# Side-chain changes in a minibinder against a Bdellovibrio SmpA/OmlA domain protein

The site on the lipoprotein SmpA/OmlA domain-containing protein from Bdellovibrio posed a mixed chemical problem. Its strands displayed aromatic and aliphatic side chains among acidic and basic ones, so a binder had to cover nonpolar surface while accommodating the nearby charges.

Target sequence: MLKTLSAVILSAGLTLSLPASADGFAATFKAKYLPKKLASVTPGKTTKAEVTKLLGKPLKTENKDTLLFYKTGSLDYDTTIEIKDGKVQSFYHRIPEGNVHLKDVQALLPEDAQKDESEVGHGEGTETQIEHDGVRLAVKNTKTSPIVSYFESAKP

Starting binder, 70 residues: MRELVREIERELRQRPGEPRDAPFIVRIARRVAPRFEGVSLEDIYQFLKDFFEKYPGLPYDRLYEFFLAR

The two are predicted to dock like this:
């Protein structure tokens, strides 16, 4: 396993790139950190036909074509979309290791929302999560700083 | 890889009593795949789908044996 270099060249402008936005945390996170094709995917609103138009043919479908597997970023099968009643019920995107740090997410949250972090699971399976504005982010520790490992968004 | 199967088993054992359907399987895969470089969500999804089809009794102590036999 390669120990990732965490000495990322951070511009001061990038660390200050967006103030807390009236557009909401979910929209800002999607625009900044997810592949562009996923930015307009909205659980509860986006239809299966619109997903096909945005993302093309899935790499694989399961569960009677209601579970769609895609590659939208750099990793194979990094995206799954669950369809219910013809619309997106949820989507998930795996975030390449080191692309998004916990600090980057906390900088996007209003100060009073910093308490949306929680731990789930037990023992060695414990996962830190941030649930805010209809999205769930998973955080895992590394030797240098905690990173975001995946993004989920689901119909309210 | 033994660590992969161990993590899958741990996630399964933390969720007793849930239906073992495709949404459940993908939820396990979504959580575990990011812990392992080179393992896709689809790898885990298909592995568990095949396991549950073969072993409806849910004998998780056979997960590693099943992994090796694939």
């Amino acid at each position: 396993m390669l120990k990732t270099l965490s000495a990322v060249i951070l511009s001061a402008g990038l660390t200050l790139s967006l103030p807390a936005s009236a557009d909401g945390f979910a929209a800002t996170f999607k625009a900044k950190y997810l592949p562009k094709k996923l930015a307009s995917v909205t659980p509860g609103k986006t239809t299966k036909a619109e997903v096909t138009k945005l993302l093309g043919k899935p790499l694989k479908t399961e569960n009677k074509d209601t579970l769609l597997f895609y590659k939208t970023g750099s990793l194979d099968y990094d995206t799954t979309i669950e369809i219910k009643d013809g619309k997106v019920q949820s989507f998930y995107h795996r975030i390449p290791e080191g692309n998004v740090h916990l600090k980057d997410v906390q900088a996007l949250l209003p100060e009073d929302a910093q308490k949306d972090e929680s731990e789930v699971g037990h023992g060695e399976g414990t996962e830190t999560q941030i649930e805010h504005d209809g999205v769930r982010l998973a955080v895992k520790n590394t030797k240098t700083s905690p990173i975001v490992s995946y993004f989920e968004s689901a119909k309210p | 890889m033994r660590e992969l199967v161990r993590e899958i088993e741990r996630e399964l054992r933390q969720r007793p009593g849930e239906p073992r359907d495709a949404p459940f399987i993908v939820r396990i895969a979504r959580r575990v795949a990011p812990r392992f470089e080179g393992v896709s969500l689809e790898d885990i999804y298909q592995f568990l789908k095949d396991f549950f089809e073969k072993y409806p009794g849910l004998p998780y102590d056979r997960l590693y044996e099943f992994f090796l036999a694939r």

Initially, the binder's second and third helices lay against target L67, F69, T80 and Y92, while backbone groups around the connecting loop hydrogen-bonded to target R94. Each variant was made from the current lead, the best design up to that point. All structures, and every gain, loss or neutral result described here, were estimated by computation rather than measured.

## 1. V26L and Y45R

With V26L and Y45R together, the modelled interface deteriorated sharply. Binder V26 had touched target L67 and T80, and binder Y45 had covered target E62, L67 and F69. The variant could not be placed reliably, and this comparison could not assign the loss to either change.

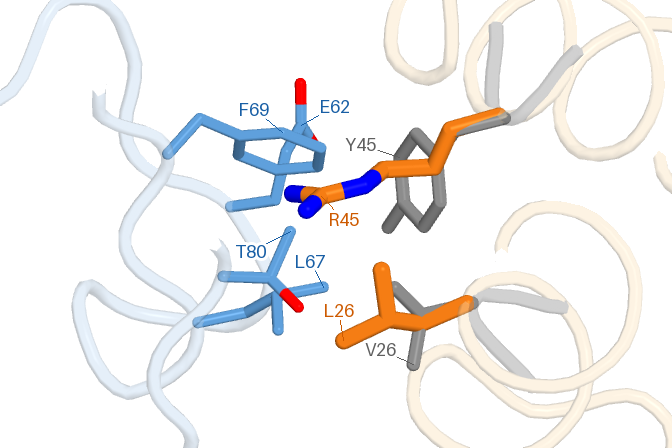
Y45R and V26L overlaid on the earlier structure, with old side chains gray, new ones orange and target E62, L67, F69 and T80 blue. These views use one predicted model apiece and draw its polar contacts as dashes; the text counts only contacts that most of the models share.

## 2. L41I and K49Y

Combining L41I and K49Y caused a large deterioration, leaving no dependable binding geometry. In the third helix, binder L41 had contacted target F69, T80 and Y92, while binder K49 paired with target E62. Altered branching, the missing charge or both may have been responsible.

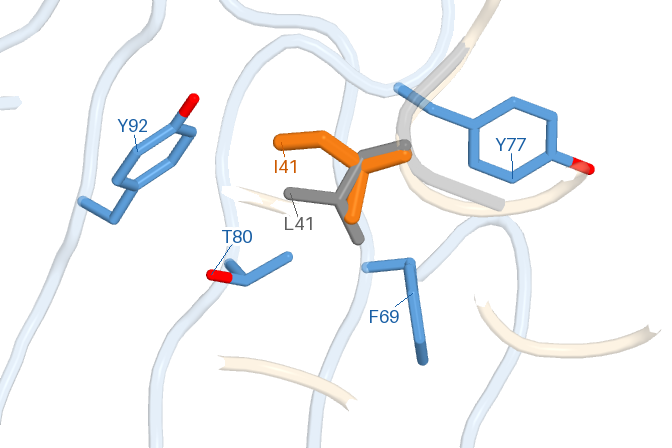
L41I overlaid on the earlier structure beside target F69, Y77, T80 and Y92.

## 3. A22P and S40T

A22P with S40T improved the modelled interface, and both were carried forward. Binder P22 touched target N63, as alanine had, while loop residue T40 reached target D76 in addition to Y77. Threonine's extra methyl group or proline's rigidity may have helped, although neither was tested alone. The gain came despite lost contacts from binder V26 and Y45 to target T80 and L67, respectively.

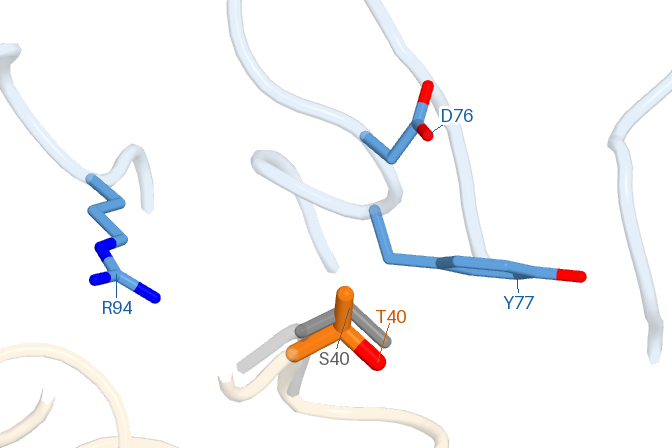
S40T beside target D76, Y77 and R94.

## 4. P23T

After P23T, the modelled interface was essentially unchanged, and proline was retained. Binder P23 had only grazed target N63, L67 and E82. Threonine hydrogen-bonded to E82, and the packing lost in variant 3 returned, but these additions brought no evident benefit.

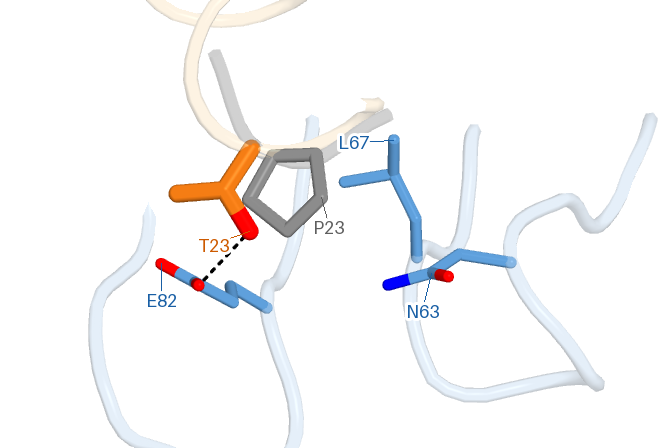
P23T near target N63, L67 and E82.

## 5. R30Y and E37L

The pair R30Y and E37L made the modelled interface deteriorate severely, with no credible placement. Binder R30 had hydrogen-bonded to target T80 and S90, lain against Y92 and formed a salt bridge with E152, whereas binder E37 scarcely reached target R94. Loss of the arginine network was the likelier cause, though the changes were not separated.

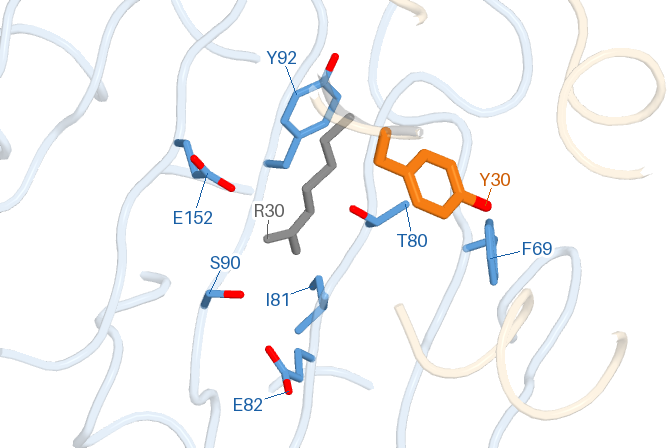
R30Y overlaid on the earlier structure among target F69, T80, I81, E82, S90, Y92 and E152.

## 6. L41F

L41F alone produced a marked deterioration of the modelled interface. Leucine had contacted target T80 and Y92 in the current lead; phenylalanine kept T80 but exchanged Y92 for F69. The larger, rigid ring probably fitted poorly between the helix and the target's strands.

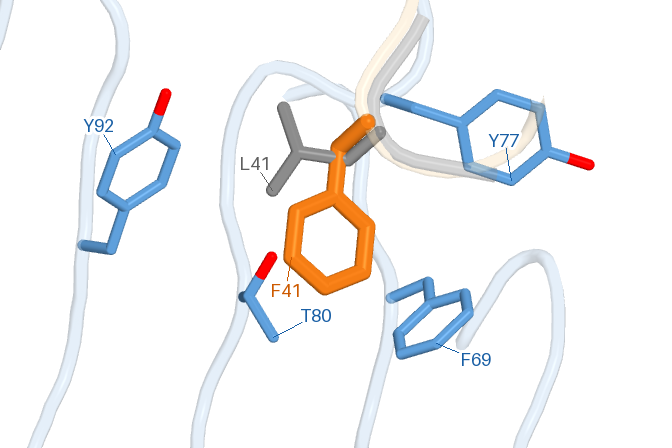
L41F among target F69, Y77, T80 and Y92.

## 7. Y45H

On introducing Y45H, the modelled interface deteriorated greatly. Tyrosine had rested against target E62 and F69, and the histidine variant had no trustworthy arrangement. As arginine here had also accompanied a large loss, this patch may have preferred a broad, uncharged aromatic ring to more polar replacements.

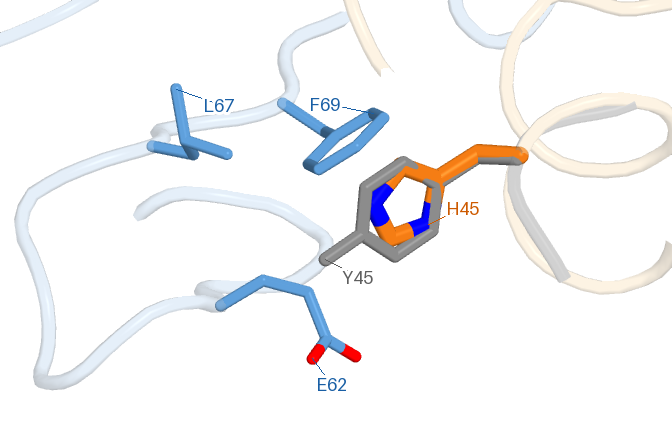
Y45H overlaid on the earlier structure beside target E62, L67 and F69.

## 8. V26L

Made by itself, V26L improved the modelled interface and entered the current lead. Valine had reached only target L67, whereas leucine extended from the second helix to L67, F69 and T80, plausibly filling nonpolar space. Binder E7 also gained contact with target G121, and binder Y45 with target L67. This result pointed to Y45R as the liability in variant 1.

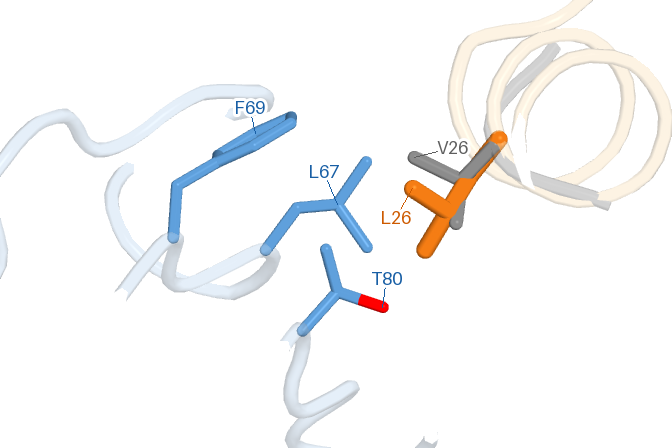
V26L beside target L67, F69 and T80.

## 9. E3K and R6M

E3K and R6M left the modelled interface much as it was, and neither was kept. In the first helix, binder K3 largely withdrew from target H122 while M6 moved against it, in effect trading one contact for another. Binder L41 also lost contact with target T80.

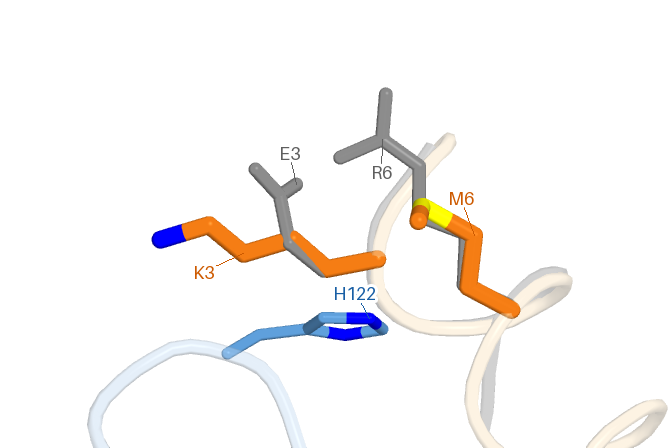
E3K and R6M near target H122.

## 10. E7Y

The change E7Y had no appreciable effect and was not adopted. Glutamate had hydrogen-bonded to the backbone of target G121; tyrosine lay against target G125 instead. A salt bridge formed between binder R31 and target E127 as another, between binder R10 and target E119, disappeared, suggesting offsetting effects.

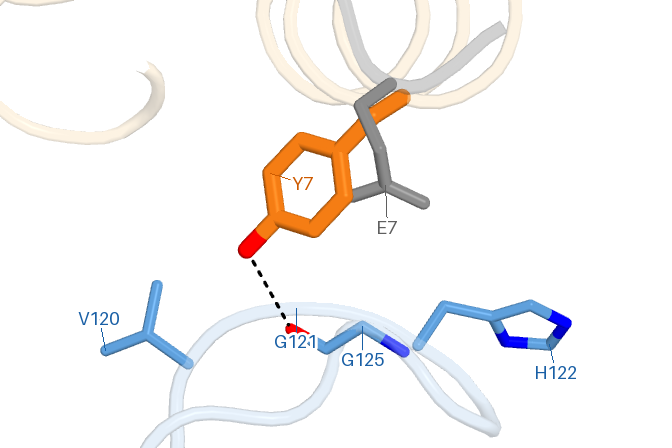
E7Y near target V120, G121, H122 and G125.

## 11. L41Q

With L41Q, the modelled interface deteriorated steeply. Leucine had lain against target T80 and Y92, and no reliable complex emerged with glutamine. A polar amide was probably costly to bury in these partly aromatic surroundings.

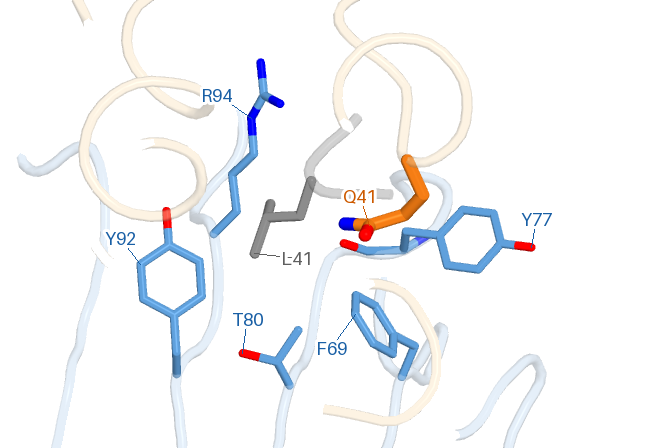
L41Q overlaid on the earlier structure among target F69, Y77, T80, Y92 and R94.

## 12. K49H

K49H was roughly neutral for the modelled interface, so lysine stayed. Its salt bridge with target E62 vanished, and histidine made no persistent contact. That bridge therefore appeared dispensable, making charge loss alone an unlikely explanation for variant 2.

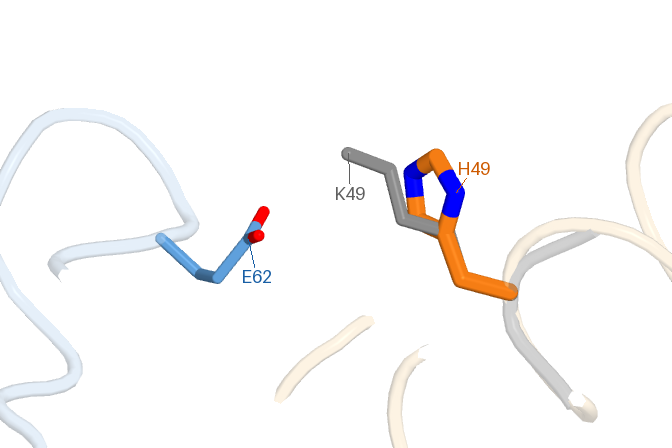
K49H near target E62.

## 13. A33D and Q46H

A large deterioration followed A33D and Q46H, and the binder's placement became uncertain. The backbone of binder A33 had hydrogen-bonded to target R94, and binder Q46 to target K60. Aspartate might have disturbed the close backbone approach to R94 despite its complementary charge, but its effect was not isolated.

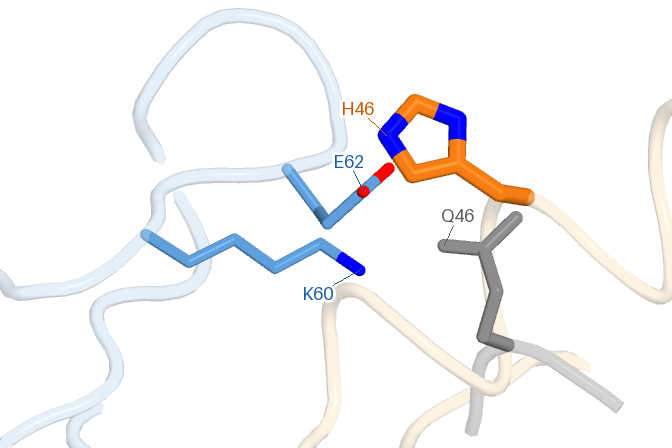
Q46H overlaid on the earlier structure near target K60 and E62.

## 14. L41A and E42Y

Together, L41A and E42Y improved the modelled interface, and this variant became the current lead. Binder A41 only brushed the target, giving up leucine's packing against T80 and Y92. Binder Y42 kept glutamate's contacts with target K60, F69 and Y77, lost the K60 salt bridge, and added packing and a hydrogen bond to target E62. Binder Q46 also lost its bond to K60. The ring may have compensated for the smaller neighbour, which added neither bulk nor polarity, but neither change could be credited alone.

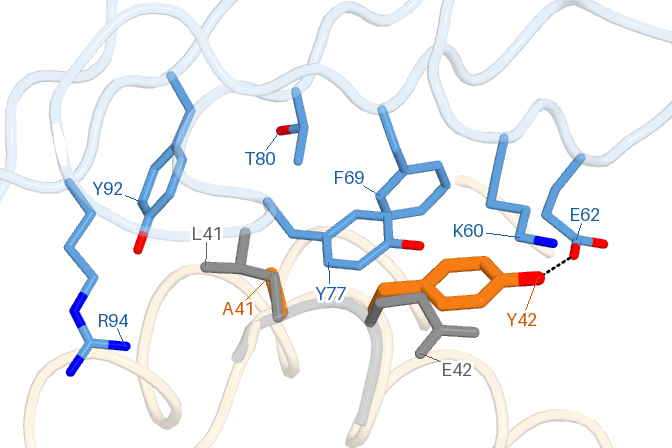
E42Y and L41A among target K60, E62, F69, Y77, T80, Y92 and R94.

## 15. R30K

Following R30K, the modelled interface held steady, and arginine was retained. Lysine preserved the contacts with target Y92 and the salt bridge to E152, but not the hydrogen bonds to T80 and S90. A long, positively charged side chain thus seemed more important than those bonds.

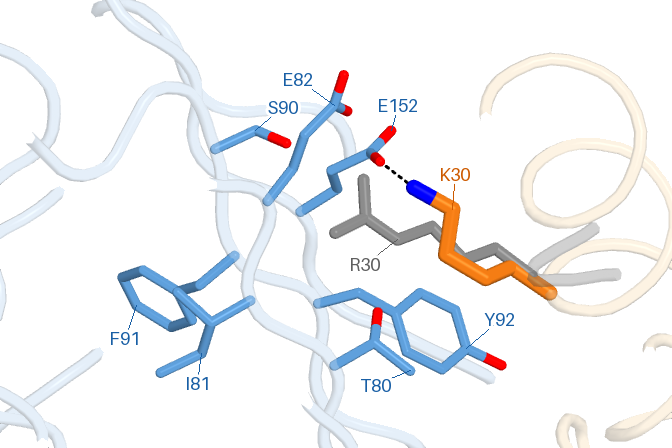
R30K among target T80, I81, E82, S90, F91, Y92 and E152.

## 16. E7R and P22G

E7R combined with P22G made little difference, and the current lead stood. Binder R7 relinquished the bond to target G121, and binder G22 hardly reached target N63. Meanwhile, binder R31 exchanged proximity to the like-charged target R136 for a salt bridge with E127, possibly balancing those losses.

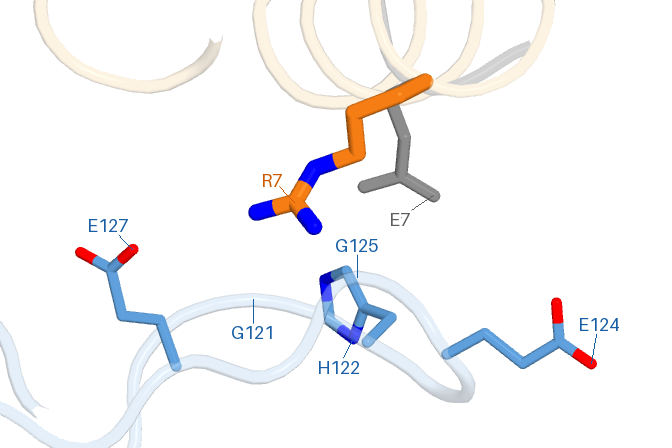
E7R near target G121, H122, E124, G125 and E127.

## 17. Y42E and A69S

When Y42E and A69S were introduced, the modelled interface deteriorated heavily, and no convincing arrangement remained. Binder A69, in the fourth helix, had no lasting target contact, so removal of the ring from target K60, E62, F69 and Y77 was the probable cause. Glutamate had served beside binder L41 but apparently did not suffice beside A41.

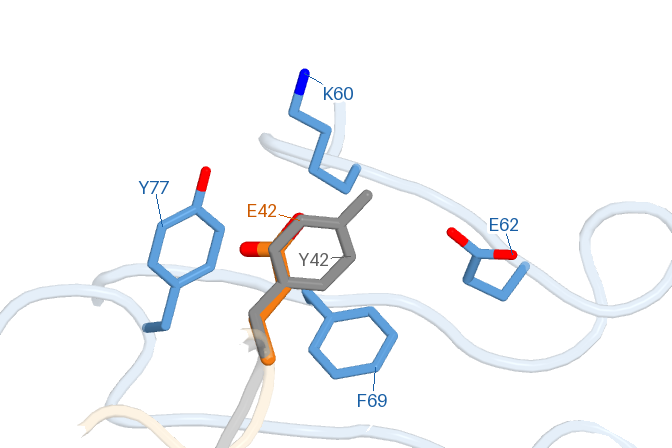
Y42E overlaid on the earlier structure beside target K60, E62, F69 and Y77.

## 18. Y42F

Y42F left the modelled interface about level and was not carried forward. Phenylalanine covered the same target residues, K60, E62, F69 and Y77, without the hydrogen bond to E62. The ring therefore appeared to matter more than the hydroxyl.

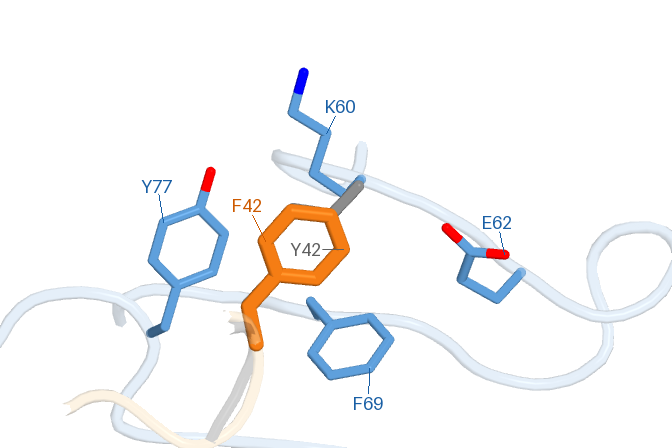
Y42F beside target K60, E62, F69 and Y77.

## The final design and the target's preferences

The best design was variant 14, carrying A22P, V26L, S40T, L41A and E42Y. Its modelled interface was confidently predicted and greatly improved over the start.

Final sequence: MRELVREIERELRQRPGEPRDPPFILRIARRVAPRFEGVTAYDIYQFLKDFFEKYPGLPYDRLYEFFLAR

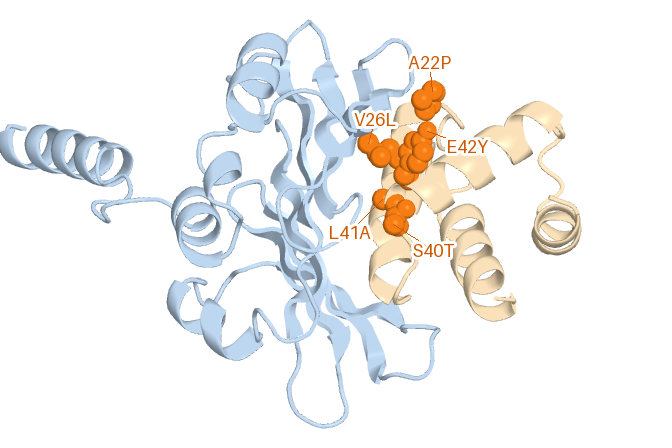
The whole final complex, with the target pale blue, the binder pale orange and side chains differing from the start shown as orange spheres.

The predictions favored covering the patch around target F69 with leucine at binder position 26, tyrosine or phenylalanine at 42, and tyrosine at 45. They also favored arginine or lysine at binder position 30, facing target Y92 and E152. Binder A33, F36 and V39 retained backbone hydrogen bonds to target R94, and binder P22 and T40 helped as a pair. The tested first-helix positions were permissive.

The predictions disfavored phenylalanine or glutamine at binder position 41, histidine and probably arginine at 45, and apparently glutamate at 42 beside A41. Tyrosine at 30, aspartate at 33 and isoleucine at 41 remained suspect, each having been tried only alongside another change.